User: The target is the iron-sulfur cluster assembly protein CyaY.

Target sequence: MKINESDFNHLVDATLEWVENYLDERDVDIDYETSAGILTLEFENGSKLIINRQAPVSQLWLAARSGGFHFDYDDEQKQWRWDKDGTTFCHILNQVCLEQGAFSSSDIDFCQE

Starting minibinder sequence: MTAKEKIIKEVRDQLEIFLLHIIDANNVQGDLQDFIAKGKTGNVEQLIKLITKLKIALGNVAASKKKVQEVLDRAIKVLKEAGN

This is the structural model for those sequences.
Amino acid sequence: MKINESDFNHLVDATLEWVENYLDERDVDIDYETSAGILTLEFENGSKLIINRQAPVSQLWLAARSGGFHFDYDDEQKQWRWDKDGTTFCHILNQVCLEQGAFSSSDIDFCQE
Amino acid sequence: MTAKEKIIKEVRDQLEIFLLHIIDANNVQGDLQDFIAKGKTGNVEQLIKLITKLKIALGNVAASKKKVQEVLDRAIKVLKEAGN
Repeated sequence: MKINESDFNHLVDATLEWVENYLDERDVDIDYETSAGILTLEFENGSKLIINRQAPVSQLWLAARSGGFHFDYDDEQKQWRWDKDGTTFCHILNQVCLEQGAFSSSDIDFCQE
Repeated sequence: MTAKEKIIKEVRDQLEIFLLHIIDANNVQGDLQDFIAKGKTGNVEQLIKLITKLKIALGNVAASKKKVQEVLDRAIKVLKEAGN
């Protein structure tokens, strides 16, 4: 199902804010910066990941050292899903943060709350 | 932080961002190549989507390359001044 551009942008903005709030509330060692609607995370080891949108294809985009992940919005379940296999954004974000930040799963779980 | 330390950090930051875009473009081109190799090109809508994603990824690489070049130029100037 295709969502209109305004709803897409609001959903992306809400997702970026949700990630920021999560990091603020959890006192984890991940710095972030949002500029021009692009959220960049920096891990203690200096590696980064980027969360952005790709409006021409209505996708949320996550660029990590392990690869680029593109998500379609599932309006029925209200979740962003990886376009390869349907894995949710929160699970993919957990995975890449563990890989780049050397955290245990008990330190970070974006799928909780 | 010294001017040298600041510009080295900026170089490292922009190279990391560039690397992320390179990796993304490689993934997207791989996806397109796999799609073609599996004989799926009759699904024109998905083919157009993959091509569009590759165009976007290449544009991101080009923009990031330009930013890296600007930072490297400034780094050379800063480092030459620090050597005096």

Expert: All structures and outcomes discussed here are computed predictions, plausible but not confirmed by measurement.

User: What happens with Leu20Gly and Val28Ala, both in the binder's first helix?

Expert: They bring a large predicted loss, so the starting design remains the parent. Binder Leu20 nestles among target Lys48, Leu49, Ile50, Ala63, Ala64 and Arg65, while Val28 only grazes target His70. The variant cannot be placed reliably on the target. Glycine removes a well-surrounded side chain and tends to destabilize helices, making it the likelier cause, though the two replacements are not separated.

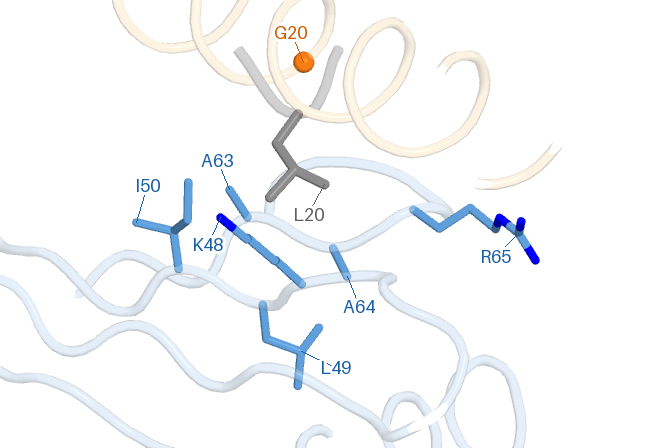
Leu20Gly is shown with the old side chain in gray, the new residue in orange, and target Lys48, Leu49, Ile50, Ala63, Ala64 and Arg65 in blue. Only one of the repeated predictions is pictured each time, with dashes for its possible hydrogen bonds; only those that persist from model to model count as bonds in the text.

User: What about Leu19Arg in the same helix?

Expert: This is a predicted gain, and the variant becomes the parent. Leucine hardly reaches target Arg65, whereas arginine lies against it. That also brings two positive charges together, so the contacts do not readily explain the improvement.

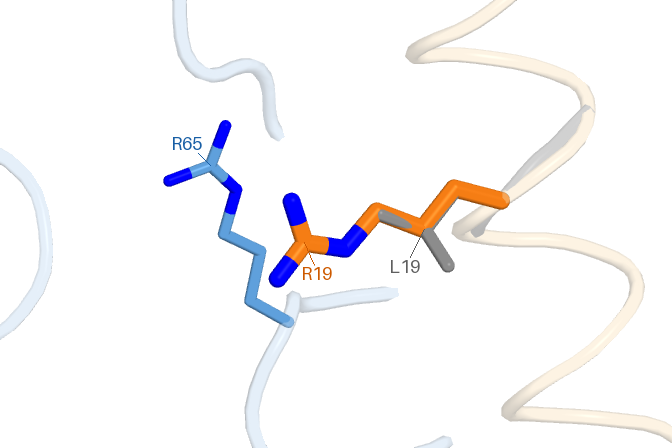
Leu19Arg appears beside target Arg65.

User: How does Asp34Glu fare, farther along that helix?

Expert: The prediction is essentially unchanged, and the parent keeps Asp34. Neither acidic side chain makes a lasting contact with the target, so the extra length probably has nothing to act on.

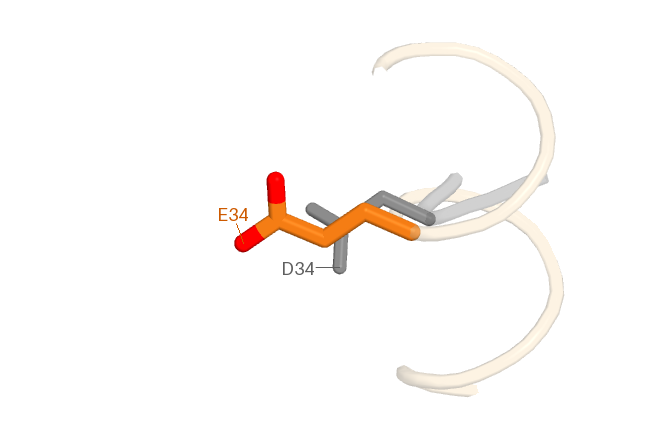
Asp34Glu is shown with no target residue near enough to draw.

User: And Asn27Ser, also in the first helix?

Expert: The result is a predicted loss, so Asn27 stays. The asparagine hydrogen-bonds to the backbone of target Gly68, which the shorter serine only brushes here. Binder Asp24 picks up a hydrogen bond to target His70, apparently too little to compensate.

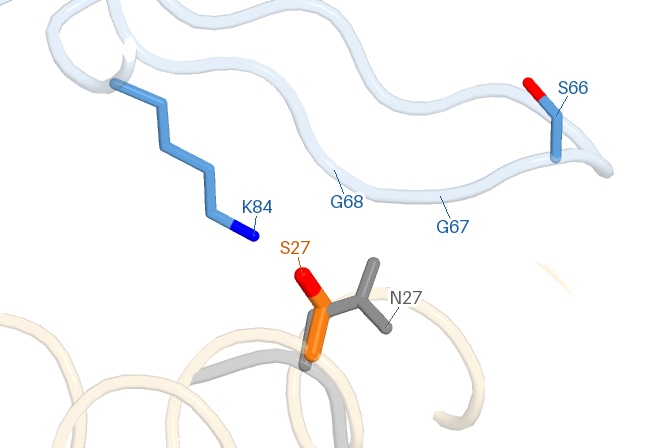
Asn27Ser is shown near target Ser66, Gly67, Gly68 and Lys84.

User: What if Leu20Lys is combined with Lys53Arg in the second helix?

Expert: A large loss is predicted, and neither is kept. In the parent, Lys53 rests against target Val57 and His70 and forms a salt bridge with Asp83. The variant has no dependable bound arrangement to inspect. Arginine preserves the charge at 53, while lysine puts a charge into Leu20's snug site, so I suspect the latter more.

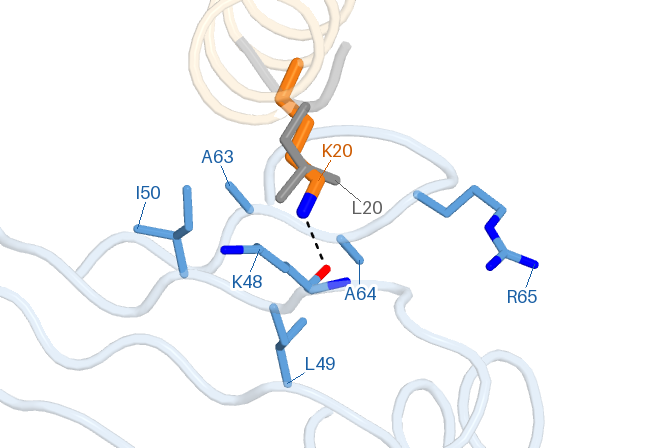
Leu20Lys is shown among target Lys48, Leu49, Ile50, Ala63, Ala64 and Arg65.

User: How about His21Phe in the first helix with Lys49Arg in the second?

Expert: Together they make little predicted difference, and the parent stands. Phenylalanine keeps the histidine's contact with target Trp61 and adds Ile50. Arginine, like lysine, touches target Val57 and Gln59 and pairs with Asp72, adding a hydrogen bond to the Val57 backbone. Extra contacts do not always make a better design.

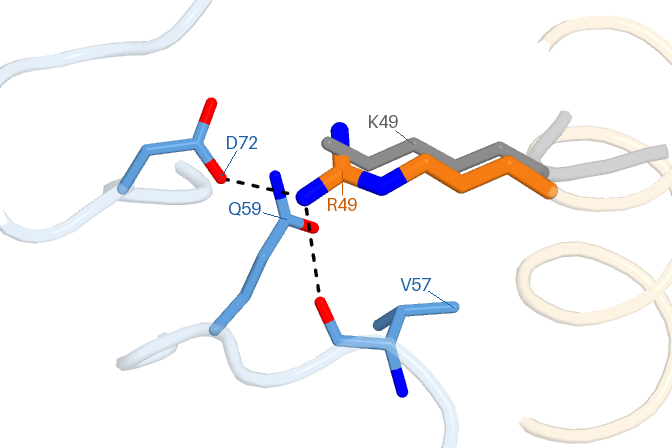
Lys49Arg appears with target Val57, Gln59 and Asp72.

User: What does Asp24Gln do in the first helix?

Expert: It gives a predicted gain and is carried forward. Aspartate hydrogen-bonds to target Trp61 and touches Gly68. Glutamine lies against target Trp61, Ala63 and Gly68, and hydrogen-bonds to His70 and the Leu62 backbone. Its longer, neutral side chain can both donate and accept hydrogen bonds, which probably suits these strands.

Nearby, binder His21 shifts from target Trp61 to Ile50, and binder Lys53 gains contact with target Trp61 and a hydrogen bond to His70. Binder Asp31 loses its salt bridge to target Lys84.

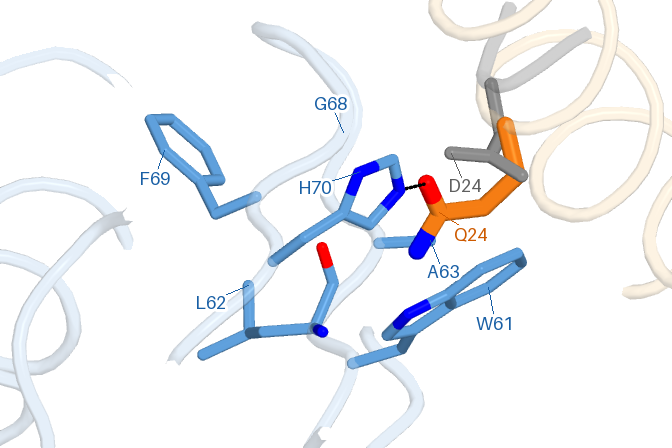
Asp24Gln is shown with target Trp61, Leu62, Ala63, Gly68, Phe69 and His70.

User: What is the effect of Lys53Val?

Expert: The predicted loss is large, so Lys53 stays. Valine still touches target Val57 and Trp61, but gives up the lysine's hydrogen bonds to target Gln59 and His70 and its salt bridge with Asp83. A short, branched side chain may be unable to span this patch, and it is also less suited to a helix.

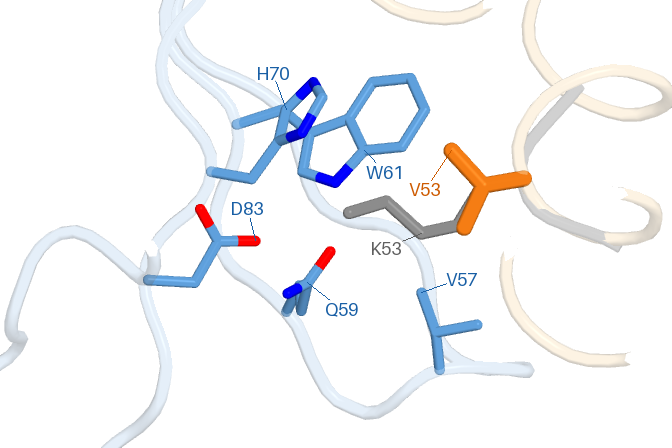
Lys53Val appears with target Val57, Gln59, Trp61, His70 and Asp83.

User: And Leu20Lys paired with Val28Ile?

Expert: This variant suffers a large predicted loss and is dropped. Binder Lys20 hydrogen-bonds to the backbone of target Lys48, but lacks leucine's packing against Lys48 and Leu49. Binder Glu16 loses its own bond to that backbone and its salt bridge with target Arg65. Binder Ile28 sits closer to target Trp61 and His70 than valine does. The shared feature of the poor variants at position 20 is removal of leucine, which suggests it matters, although a second replacement accompanies each.

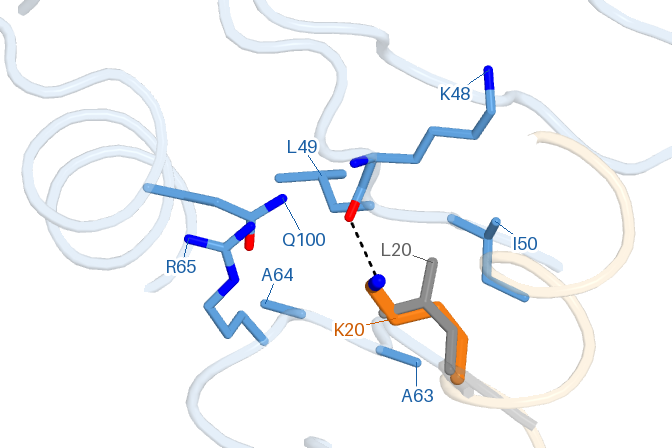
Leu20Lys is shown with target residues including Lys48, Leu49, Ile50, Ala63, Ala64 and Arg65.

User: What do Asn27Ser and Lys49Arg do together?

Expert: They yield a predicted gain, and both enter the parent. Serine now preserves the asparagine's packing and backbone hydrogen bond with target Gly68. Arginine keeps the salt bridge to target Asp72 and adds a bond to the Val57 backbone, while binder Lys53 loses its bond to target His70. Serine's earlier loss comes with Asp24 in the binder, so Gln24 may change how it fits, but this pair cannot assign the credit.

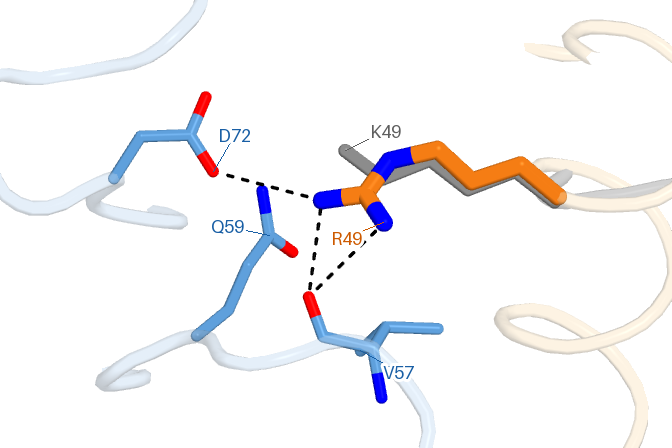
Lys49Arg is shown beside target Val57, Gln59 and Asp72.

User: How does Lys53Met compare?

Expert: It comes out about level in the prediction, and Lys53 is retained. Methionine gives up the salt bridge to target Asp83 and the hydrogen bond to Gln59, but lies along Val57, Gln59, Trp61 and His70. Binder Val28 also settles against target His70. Set beside valine, this suggests that a long, flexible side chain matters more here than charge.

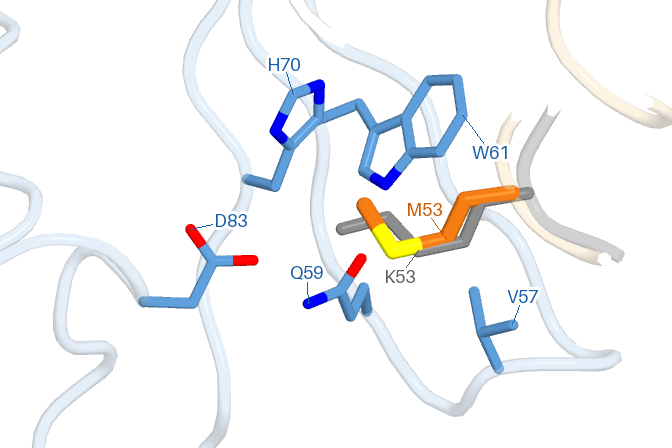
Lys53Met appears among target Val57, Gln59, Trp61, His70 and Asp83.

User: What about Glu16Tyr in the first helix?

Expert: Neither a gain nor a loss is predicted, so Glu16 stays. Glutamate hydrogen-bonds to the backbone of target Lys48 and pairs with Arg65, while tyrosine rests on target Ser47 and Lys48. Binder Arg19 also no longer sits near the like charge of target Arg65. That relief and the new packing may offset the lost polar contacts.

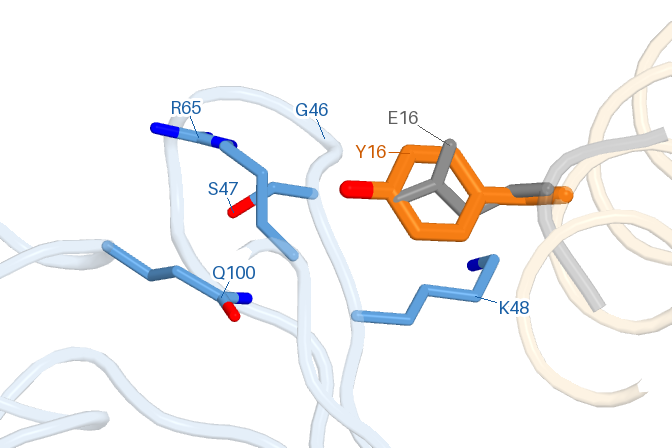
Glu16Tyr is shown with target Gly46, Ser47, Lys48, Arg65 and Gln100.

User: And Arg19Gln?

Expert: The prediction hardly moves, and the parent keeps Arg19. Glutamine has no persistent target contact, shedding both the packing and the likely repulsion with target Arg65. These may cancel, or the earlier gain may reflect having a polar residue in place of leucine at the edge of the interface.

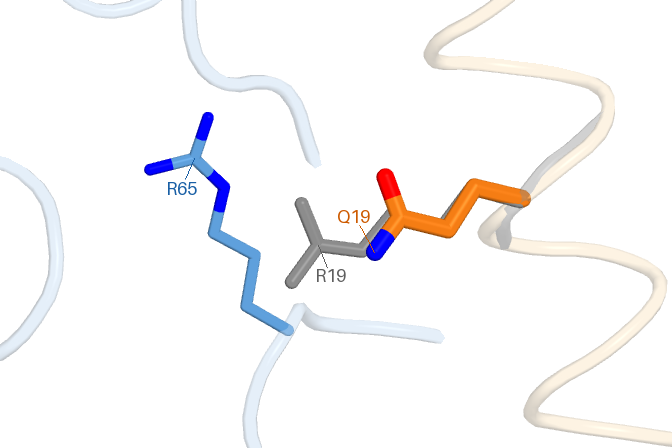
Arg19Gln appears near target Arg65.

User: What comes of Gln24Tyr with Arg49Met?

Expert: The pair produces a large predicted loss and is not adopted. Tyrosine makes backbone hydrogen bonds with target Ile50, Trp61 and Ala63, but abandons glutamine's bonds to His70 and the Leu62 backbone. Methionine still touches target Val57, without arginine's backbone bond or its salt bridge to Asp72. The bulky ring, the missing charge or both could be responsible.

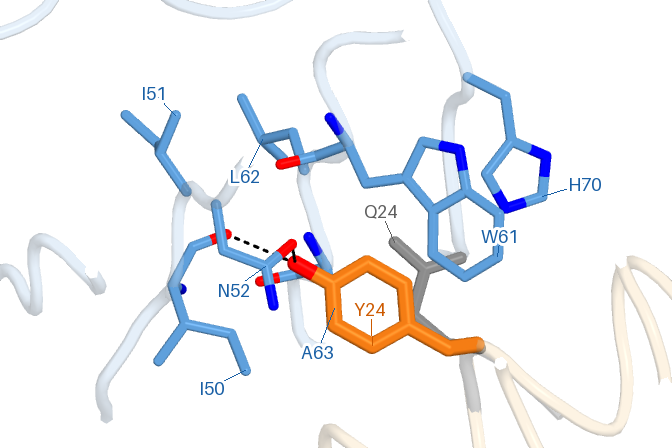
Gln24Tyr is shown with target residues including Ile50, Trp61, Leu62, Ala63 and His70.

User: How do His21Trp and Asp31Trp fare in the first helix?

Expert: They lead to a predicted loss, leaving the parent in place. Binder Trp21 keeps histidine's contact with target Ile50 and adds Asn52. Binder Trp31 leans on target Asp83, where aspartate only skims His70 and Lys84. However, binder Ser27 loses its packing against target Gly68, as does binder Ile56 against target Val57. One or both large rings may disturb the surrounding fit.

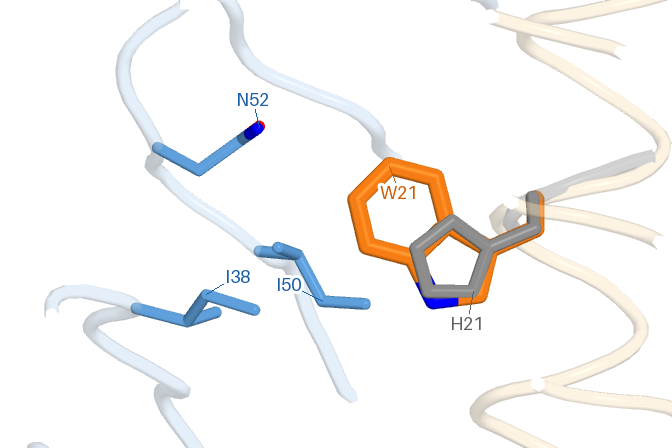
His21Trp appears with target Ile38, Ile50 and Asn52.

User: What does Ser27Glu do?

Expert: It is predicted to be roughly neutral, so Ser27 remains. Glutamate trades the hydrogen bond to the target's Gly68 backbone for contact with His70 and a salt bridge with Lys84, while still touching Gly68. Binder Asp31 also pairs with target Lys84. The new interactions seem to balance the lost one.

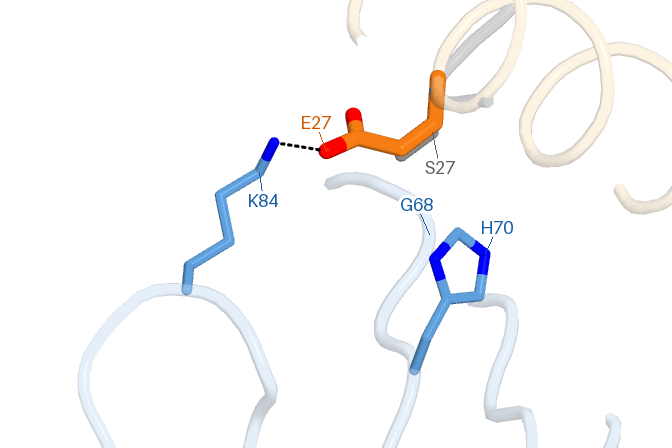
Ser27Glu is shown beside target Gly68, His70 and Lys84.

User: What about going back with Arg49Lys?

Expert: No appreciable change is predicted, and Arg49 stays. Lysine loses the hydrogen bond to the target's Val57 backbone, but keeps the packing there and the salt bridge with Asp72. Either positive residue seems to serve, so arginine alone is unlikely to explain its earlier gain alongside Ser27.

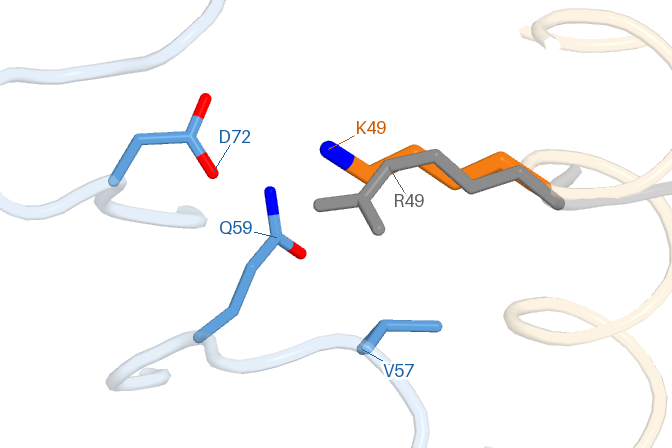
Arg49Lys appears with target Val57, Gln59 and Asp72.

User: And Gln24Asp with Gly30Glu, both in the first helix?

Expert: A large predicted loss follows, and neither is kept. Aspartate hydrogen-bonds to target Trp61 and His70, but lacks glutamine's bond to the Leu62 backbone and its contact with Ala63. Binder His21, Ser27 and Lys53 lose their packing against target Ile50, Gly68 and Trp61, respectively. Position 30 has no stable target contact either way. Given glutamine's earlier gain, its removal is the likelier cause, though Glu30 could contribute.

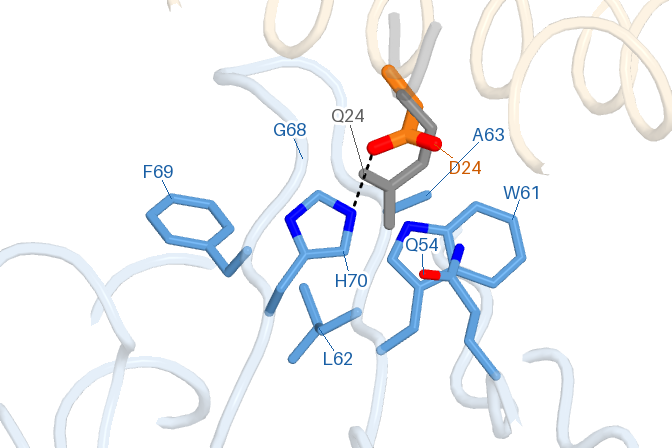
Gln24Asp is shown with target residues including Trp61, Leu62, Ala63, Gly68 and His70.

User: Which design is best overall, and what does this target want from a binder?

Expert: The best carries Leu19Arg, Asp24Gln, Asn27Ser and Lys49Arg. It shows a large predicted gain over the start, with a confidently modelled interface.

Final sequence: MTAKEKIIKEVRDQLEIFRLHIIQANSVQGDLQDFIAKGKTGNVEQLIRLITKLKIALGNVAASKKKVQEVLDRAIKVLKEAGN

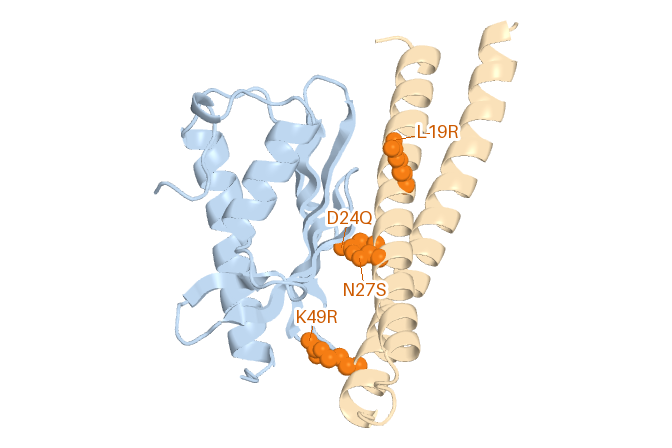
The final complex has the target in pale blue and the binder in pale orange, with side chains that differ from the start as orange spheres.

On the binder's first helix, the predictions favor a hydrophobic leucine at 20, seated between the target strands bearing Ile50 and Ala63, and a neutral glutamine at 24, reaching target His70 and the Leu62 backbone. Position 27 suits a polar residue that bonds to target Gly68 or pairs with Lys84. There is more latitude at 19, where arginine or glutamine serves, and at 16, which accepts glutamate or tyrosine.

On the second helix, they favor lysine or arginine at 49, facing target Asp72, and a long side chain such as lysine or methionine at 53, across target Val57 and Trp61.

They disfavor valine at 53 and aspartate at 24. With less certainty, because the replacements come in pairs, they also argue against glycine or lysine at 20, tyrosine at 24, methionine at 49, and tryptophans at 21 and 31.